# Replacements in a minibinder against an Actinoallomurus globin

The target was a globin domain-containing protein from Actinoallomurus.

Target sequence: MDAQRLKDNFAQVADHGMEVADYFYADLFQGNPGYRSLFPASMARQQKVLLEALAQIVAWVDNTEELVPYLQQLGRRHQGFGITAEHYAEVGGSLIATLRYFSGDSWSPELEKDWAAAYGVVSEVMLTAGSEG

Starting binder sequence: SRREEKREMIEEARELLRILRRRVRERDDEEAREDLAMLDSYESRIDELESRDDGDDEDDEALLAILMILLITTLIALFSQ

Predicted starting complex, target first:
């Protein structure tokens, strides 16, 4: 995984602002319309939280010493919350689709692998902690 | 049983909300108040899912799982704040 390539790509995507979060949720709801019921009519805070979470992941992609142990402890304590690999894949699929859309010509198989790896750290830590419990 | 697993997921979602409220209350700013309102909205959704005992438990479990991913996303967003 190339951390600087990831950071450069996120900076480019984030320049589009809240449109990024709009696209992500639209893609997620298109595949799973029932998920819309989880959200109020105004999603401004949820959209900002999504972008802030991505920024945190990008900030830690070349230094996972703090985030990974935190998620491991959370997942072990709660047996992974009963969240499955399929649930993470749905969310991750919409995330990758969103990054690809806003990256345009800068998107590459290498960037896709980088983002899948970064997202995979979060999801695999949680899934592994659940299976240990 | 599928019903027992739904109840367990509801308990885990409420625990995740409790963790988040505790972290947010360590701050005293406008963003913290906005975060608390967002968490209240999620709790209302959990309450609705709990009261739907006549629904499709498999669909409710998927909703609960996605909701918990959203709560974990919020924890990540708040991690260094």
């Amino acid at each position: 995984m190339d951390a600087q390539r990831l950071k450069d790509n996120f900076a480019q995507v984030a320049d589009h602002g809240m449109e990024v979060a709009d696209y992500f949720y639209a893609d997620l709801f298109q595949g799973n319309p029932g998920y819309r019921s989880l959200f109020p009519a105004s999603m401004a805070r949820q959209q900002k939280v999504l972008l802030e979470a991505l920024a945190q992941i990008v900030a830690w992609v070349d230094n996972t010493e703090e985030l990974v142990p935190y998620l491991q402890q959370l997942g072990r304590r709660h047996q992974g919350f009963g969240i499955t690999a399929e649930h993470y894949a749905e969310v991750g699929g919409s995330l990758i689709a969103t990054l690809r859309y806003f990256s345009g010509d800068s998107w590459s198989p290498e960037l896709e692998k980088d983002w899948a790896a970064a997202y995979g750290v979060v999801s695999e830590v949680m899934l592994t902690a659940g299976s240990e419990g | 049983s599928r019903r027992e697993e739904k109840r367990e997921m509801i308990e885990e979602a409420r625990e995740l909300l409790r963790i988040l409220r505790r972290r947010v209350r360590e701050r005293d700013d406008e963003e913290a108040r906005e975060d608390l309102a967002m968490l209240d909205s999620y709790e209302s959704r959990i309450d609705e899912l709990e009261s739907r005992d006549d629904g499709d438990d498999e669909d409710d479990e998927a909703l609960l799982a996605i909701l918990m991913i959203l709560l974990i996303t919020t924890l990540i967003a708040l991690f260094s704040q």

All structures and outcomes below were predicted by computation, and none was checked by experiment.

## Trial 1: L70->A

For the binder replacement L70->A, the predicted outcome was a gain of affinity. Position 70, on helix 3, touched target F39 both before and after. With alanine there, binder S41 and Y42 newly reached target P40, and Y42 also met F39, suggesting that leucine had held the surfaces apart. This variant became the parent, the design on which further replacements were made.

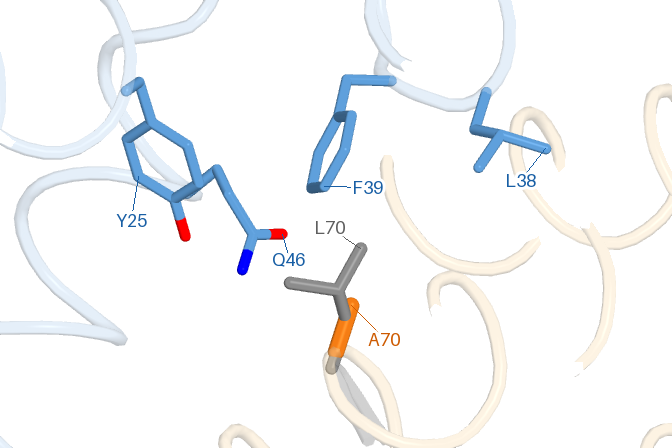
L70->A near target L38, F39 and Q46, with the old side chain gray, the new one orange and target residues blue. Each close-up shows one of several predicted models, with close polar atoms joined by dashes; the text counts only contacts that most of the models share.

## Trial 2: L78->W

L78->W made the binder, by prediction, neither tighter nor looser than the parent. On helix 3, leucine had only grazed target R45, whereas tryptophan rested against target V49. Binder E31 gained a salt bridge to target K48, while binder L75 lost target Y70. These changes may have cancelled, and the parent was kept.

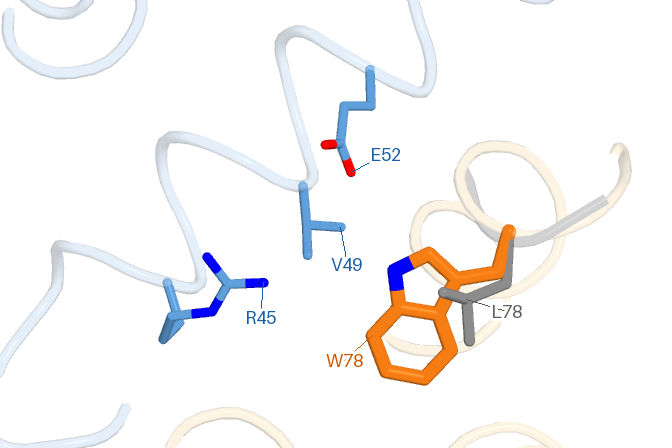
L78->W beside target R45, V49 and E52.

## Trial 3: L67->K

The thing to know about L67->K was that it greatly weakened the predicted interaction. This helix 3 leucine had lain against target L38, and the lysine variant could not be placed reliably on the target. Burying a charge in nonpolar surroundings was a plausible cause. Leucine stayed.

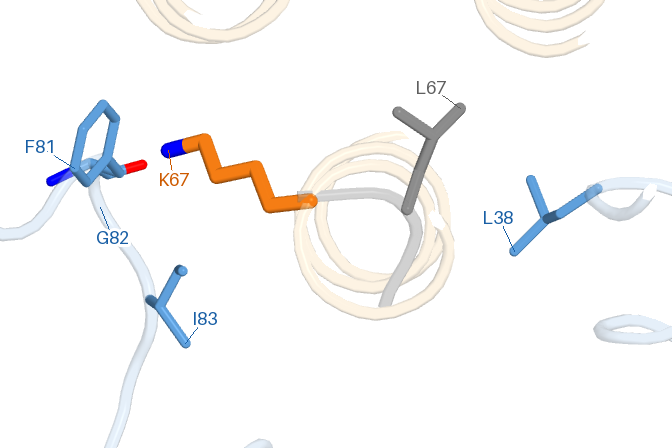
L67->K laid onto the parent's pose, near target L38, F81 and I83.

## Trial 4: E12->M, L16->I, M68->V

Following E12->M, L16->I and M68->V, the binder was expected to bind less tightly. On helix 1, M12 reached target L74 but gave up glutamate's hydrogen bond to target H78, and I16 traded target F81 for L74. On helix 3, V68 kept target I83 but also lost F81. New contacts elsewhere apparently failed to compensate, though no single replacement could be blamed. None was kept.

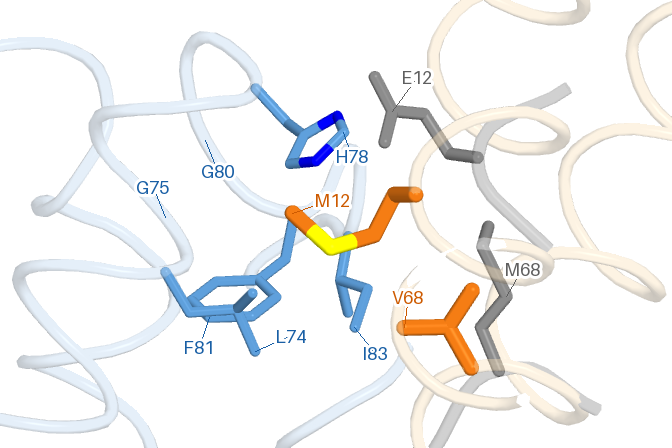
E12->M and M68->V near target L74, H78, F81 and I83.

## Trial 5: E12->I, R23->F, A65->L

For E12->I, R23->F and A65->L, the prediction was a large loss of affinity, and the set was dropped. No dependable complex emerged. Isoleucine could not reproduce binder E12's hydrogen bond to target H78, and leucine may have overfilled the space where binder A65 met target I83 and H87. Binder R23, on helix 1, had scarcely reached target Y70.

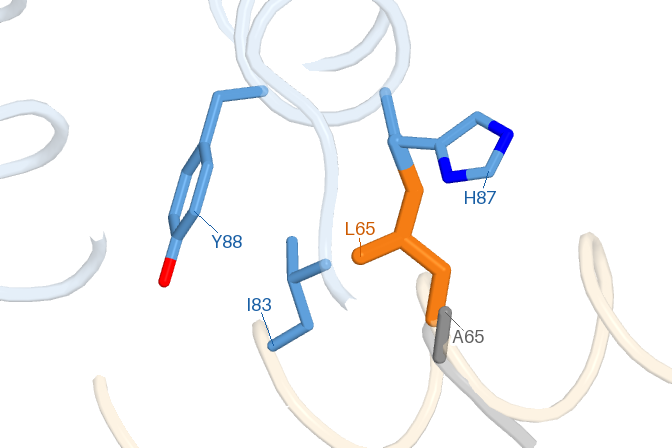
A65->L beside target I83, H87 and Y88.

## Trial 6: L16->F, L67->N, L75->K

L16->F, L67->N and L75->K made a far looser binder than the parent in the modelling, with no trustworthy bound arrangement. The three leucines had covered target F81, L38, and Y70 with L74, respectively. Two polar side chains on helix 3 probably suited these surfaces poorly, although the bulkier binder F16 may have contributed. The parent stood.

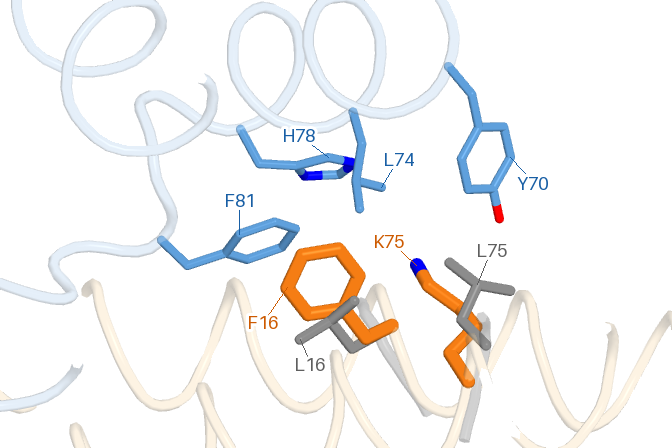
L75->K and L16->F laid onto the parent's pose, near target Y70, L74, H78 and F81.

## Trial 7: D35->T, A62->K, I69->M

The main point about D35->T, A62->K and I69->M was that together they strengthened the predicted interaction. On helix 2, T35 replaced a salt bridge to target R45 with a hydrogen bond. On helix 3, K62 lay against target Y35, whereas alanine had merely brushed target H87. M69 kept isoleucine's target partners, I83, H87, Y88 and V91, perhaps fitting them better with its flexible chain.

Binder L67 and L75 lost their contacts with target L38 and Y70, respectively. The credit could not be divided among the replacements, and all three entered the new parent.

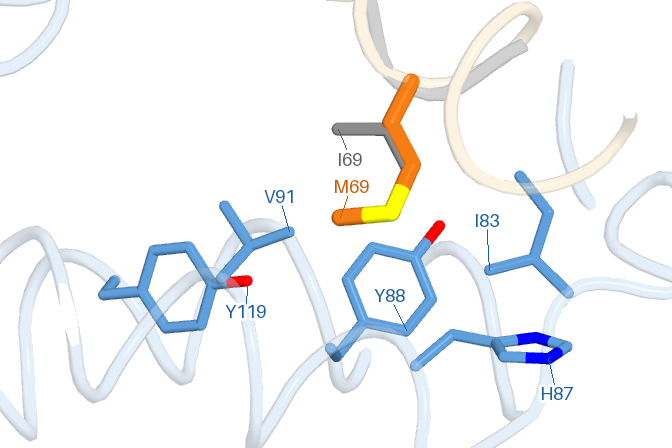
I69->M among target I83, H87, Y88 and V91.

## Trial 8: V24->A, S41->H, I66->M

After V24->A, S41->H and I66->M, the binder was predicted to bind about as tightly as the parent. Position 24, on helix 1, had no lasting target contact in either form. H41, on helix 2, added hydrogen bonds to the target backbone at L38 and F39, and M66, on helix 3, additionally reached target L28. The extra contacts brought no evident benefit, so the parent remained.

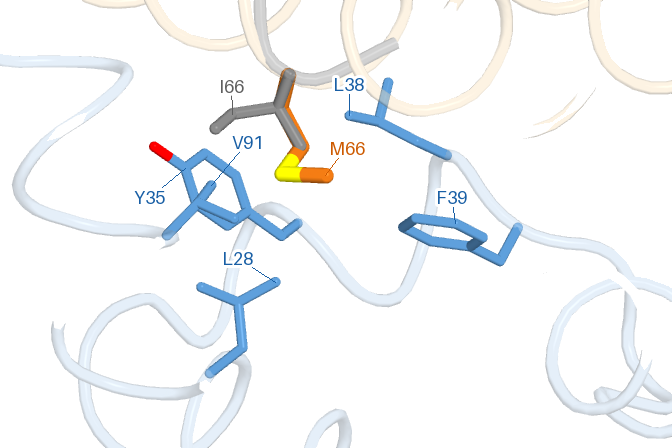
I66->M among target L28, Y35, L38 and F39.

## Trial 9: A77->M

The computed outcome of A77->M was a loss of affinity. Both side chains, late in helix 3, touched target V49, E52 and A53, and binder L75 even regained target Y70. The contacts therefore did not explain the loss, though methionine may have crowded a close approach between helices. Alanine was retained.

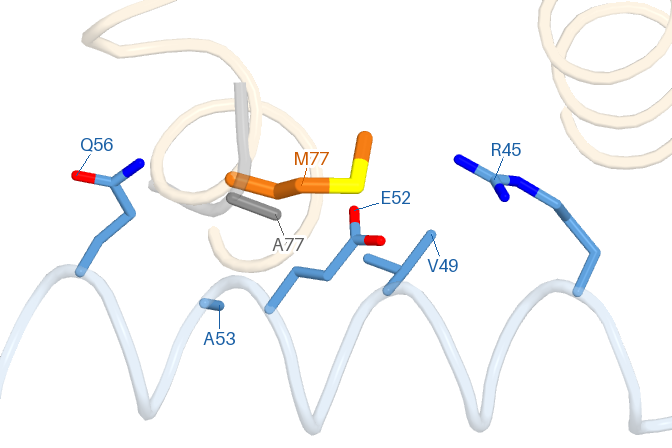
A77->M facing target V49, E52 and A53.

## Trial 10: L16->F, A65->G, T74->V

Relative to the parent, L16->F, A65->G and T74->V gave a binder predicted to be looser. Binder F16 still met target F81, and V74 on helix 3 still met target V49, but G65 hardly reached target H87. Among other shifts, binder F79 exchanged target E66 and L67 for W60. Glycine may have destabilized helix 3, but its effect was not isolated. The set was discarded.

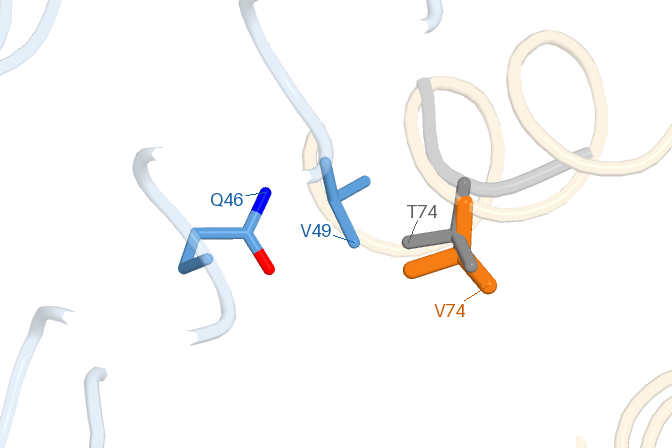
T74->V beside target Q46 and V49.

## Trial 11: R45->N, M68->F, M69->H

What mattered about the binder replacements R45->N, M68->F and M69->H was that they weakened the modelled interaction. N45, on helix 2, still hydrogen-bonded to the target backbone. H69 gained a hydrogen bond to target Y119 but lost target I83 and H87, while binder positions 16, 68 and 72 all lost target F81. New polar bonds seemingly did not repay the lost packing, and the parent was unchanged.

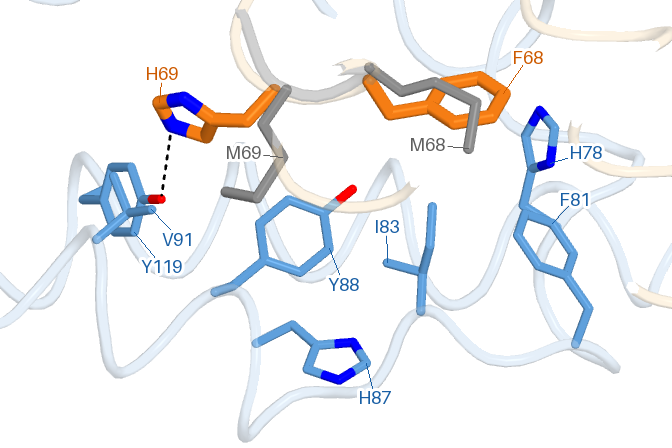
M69->H and M68->F near target F81, I83, H87, Y88 and Y119.

## Trial 12: E12->D, I19->E, S41->H

Following E12->D, I19->E and S41->H, predicted binding was about as tight as the parent's. The shorter D12 preserved the hydrogen bond to target H78 and the contact with target F81. Position 19, on helix 1, remained at the fringe, now near target Y70 and R77 instead of L74. Binder H41 again bonded to the target backbone. None was carried forward.

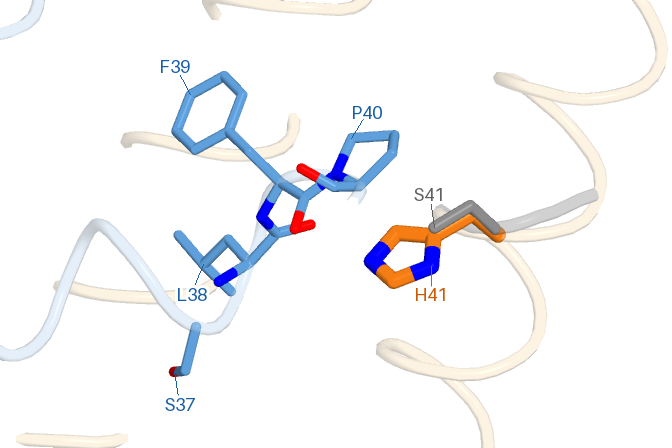
S41->H beside target L38, F39 and P40.

## Trial 13: S41->H

For S41->H alone, the prediction was essentially no change in affinity. Serine had touched target P40; histidine also touched F39 and hydrogen-bonded to the backbone of target L38 and F39. Such bonds replace bonds to water, which may be why they yielded so little. Serine stayed.

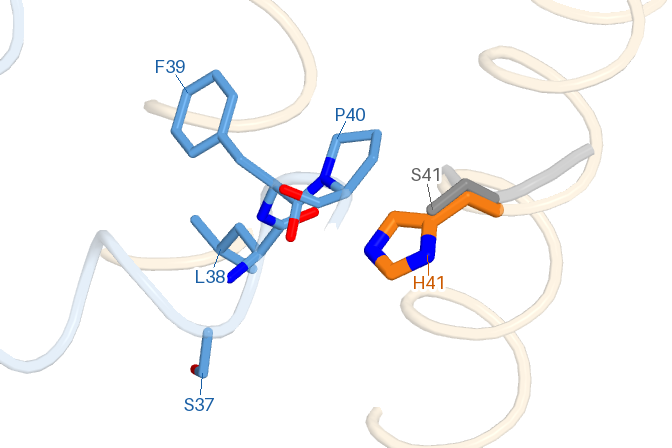
S41->H alongside the target stretch from S37 to P40.

## Trial 14: I66->M

I66->M alone left the modelled binder neither tighter nor looser. Methionine kept target Y35, L38 and F39 and added L28 and V91, while binder K62 gained a hydrogen bond to target N32. Isoleucine apparently covered this nonpolar patch well enough already, and it was retained.

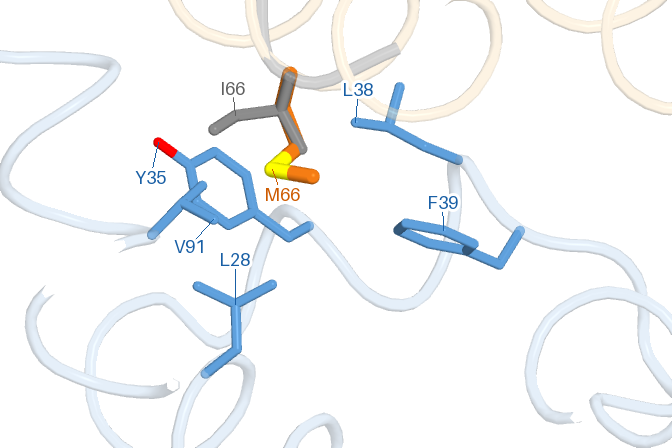
I66->M surrounded by target L28, Y35, L38, F39 and V91.

## Trial 15: E12->Y, L16->A, I76->F

The thing to note about E12->Y, L16->A and I76->F was that they weakened the computed interaction. Y12 hydrogen-bonded to target Q79 instead of H78, and A16 no longer reached target F81. On helix 3, F76 exchanged target Q56 for I57 and Y70, while binder F79 lost target E66 and L67. Too little bulk at 16 or too much at 76 could have contributed. The parent was kept.

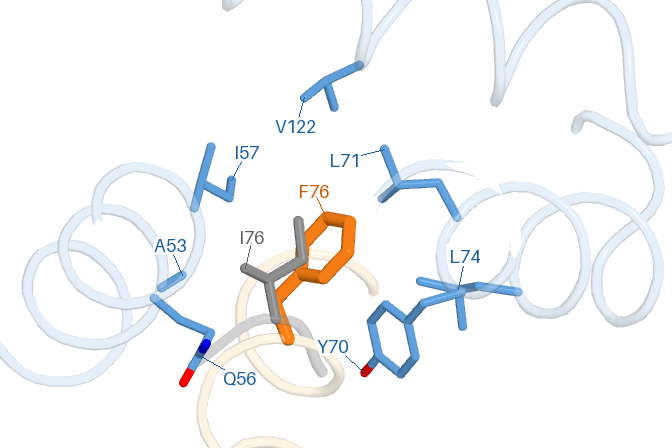
I76->F among target A53, Q56, I57, Y70 and L71.

## Trial 16: E34->F, M68->K, A77->E

With E34->F, M68->K and A77->E, the binder was expected to bind much less tightly, and its placement became uncertain. Judging from the parent, lysine would have put a charge against target F81 and I83, and glutamate would have faced the like charge of target E52. E34->F also removed a helix 2 acid beside target R45. All three were dropped.

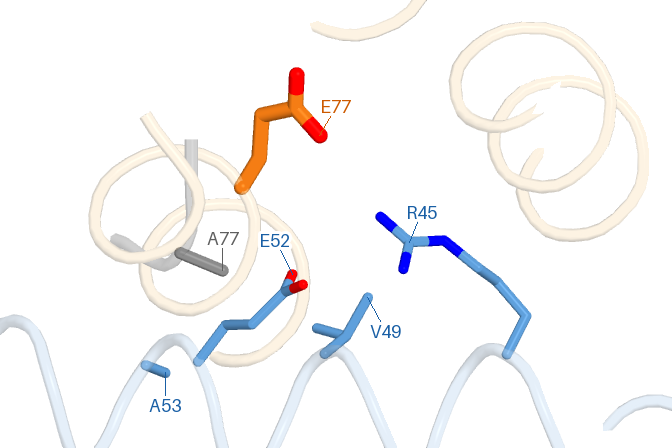
A77->E laid onto the parent's pose, near target V49, E52 and A53.

## Trial 17: T35->N

For T35->N, the predicted outcome was a loss of affinity. Asparagine kept the hydrogen bond to target R45 and also lay against it, and binder E34 gained a salt bridge to the same arginine. These contacts offered no explanation for the decline. Threonine stayed.

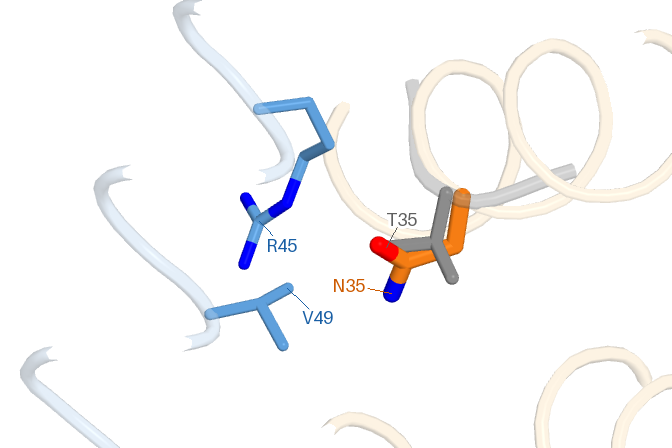
T35->N beside target R45 and V49.

## Trial 18: E31->I, I66->E, L75->Y

E31->I, I66->E and L75->Y made predicted binding far looser, leaving no credible complex. Isoleucine could not form the salt bridges from binder E31, on helix 2, to target R45 and K48. Glutamate at 66 would probably have buried a charge against target Y35, L38 and F39, and tyrosine at 75 added bulk near target L74. Their shares were unknown, and the parent stood.

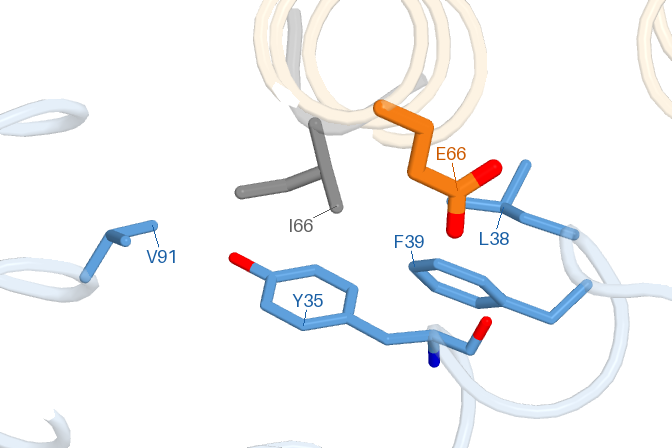
I66->E laid onto the parent's pose, near target Y35, L38 and F39.

## Trial 19: A65->N, I66->T, I72->F

The key fact about A65->N, I66->T and I72->F was that they greatly weakened the predicted interaction. These helix 3 positions had touched target H87, the Y35, L38 and F39 patch, and F81, respectively. The variant had no reliable bound structure, so added polarity at 65 and 66 and crowding at 72 were only possible causes. The set was not adopted.

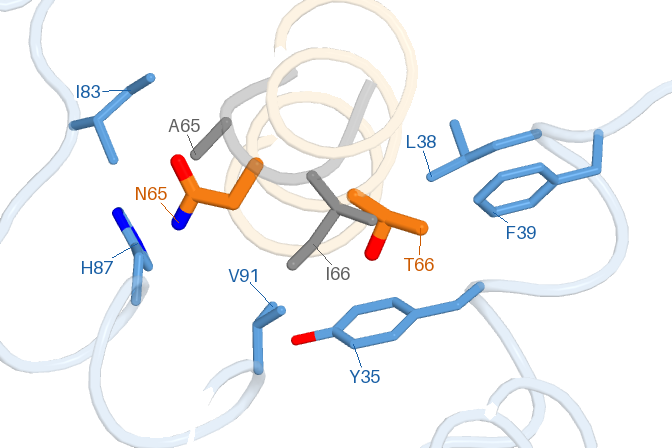
I66->T and A65->N laid onto the parent's pose, near target Y35, L38, F39 and H87.

## The final design and what the predictions favored

The best design came from trial 7 and carried L70->A, D35->T, A62->K and I69->M. Its predicted binding was far better than the starting design's, and its interface was modelled with confidence.

Final binder sequence: SRREEKREMIEEARELLRILRRRVRERDDEEARETLAMLDSYESRIDELESRDDGDDEDDEKLLAILMMALITTLIALFSQ

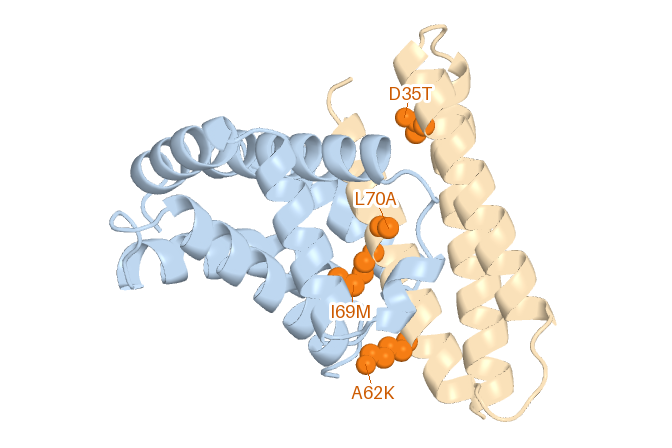
The final complex, with the target pale blue, the binder pale orange and side chains that differ from the start as orange spheres.

The predictions favored a largely nonpolar helix 3 as the core of the interface. Binder position 66 accepted isoleucine or methionine against target Y35, L38 and F39. Binder M68, M69 and I72 together covered target F81, I83, H87, Y88 and V91, while binder I76 and F79 extended the interface to target A53, L67 and Y70. Single replacements favored alanine over a larger side chain at binder positions 70 and 77, and leucine over lysine at 67. Alanine at 65 also seemed preferable, but only on evidence from combined replacements.

Around this core, the favored design supplied polar partners: binder E31 for target R45 and K48, threonine rather than asparagine at 35 for target R45, and an acid at 12 for target H78, with binder L16 nearby on target F81.

The predictions argued against charged or polar side chains on the nonpolar face, added bulk where the surfaces approached closely, and sets of replacements that reduced packing on target F81. Extra contacts alone were a poor guide, since several variants added them with no predicted gain.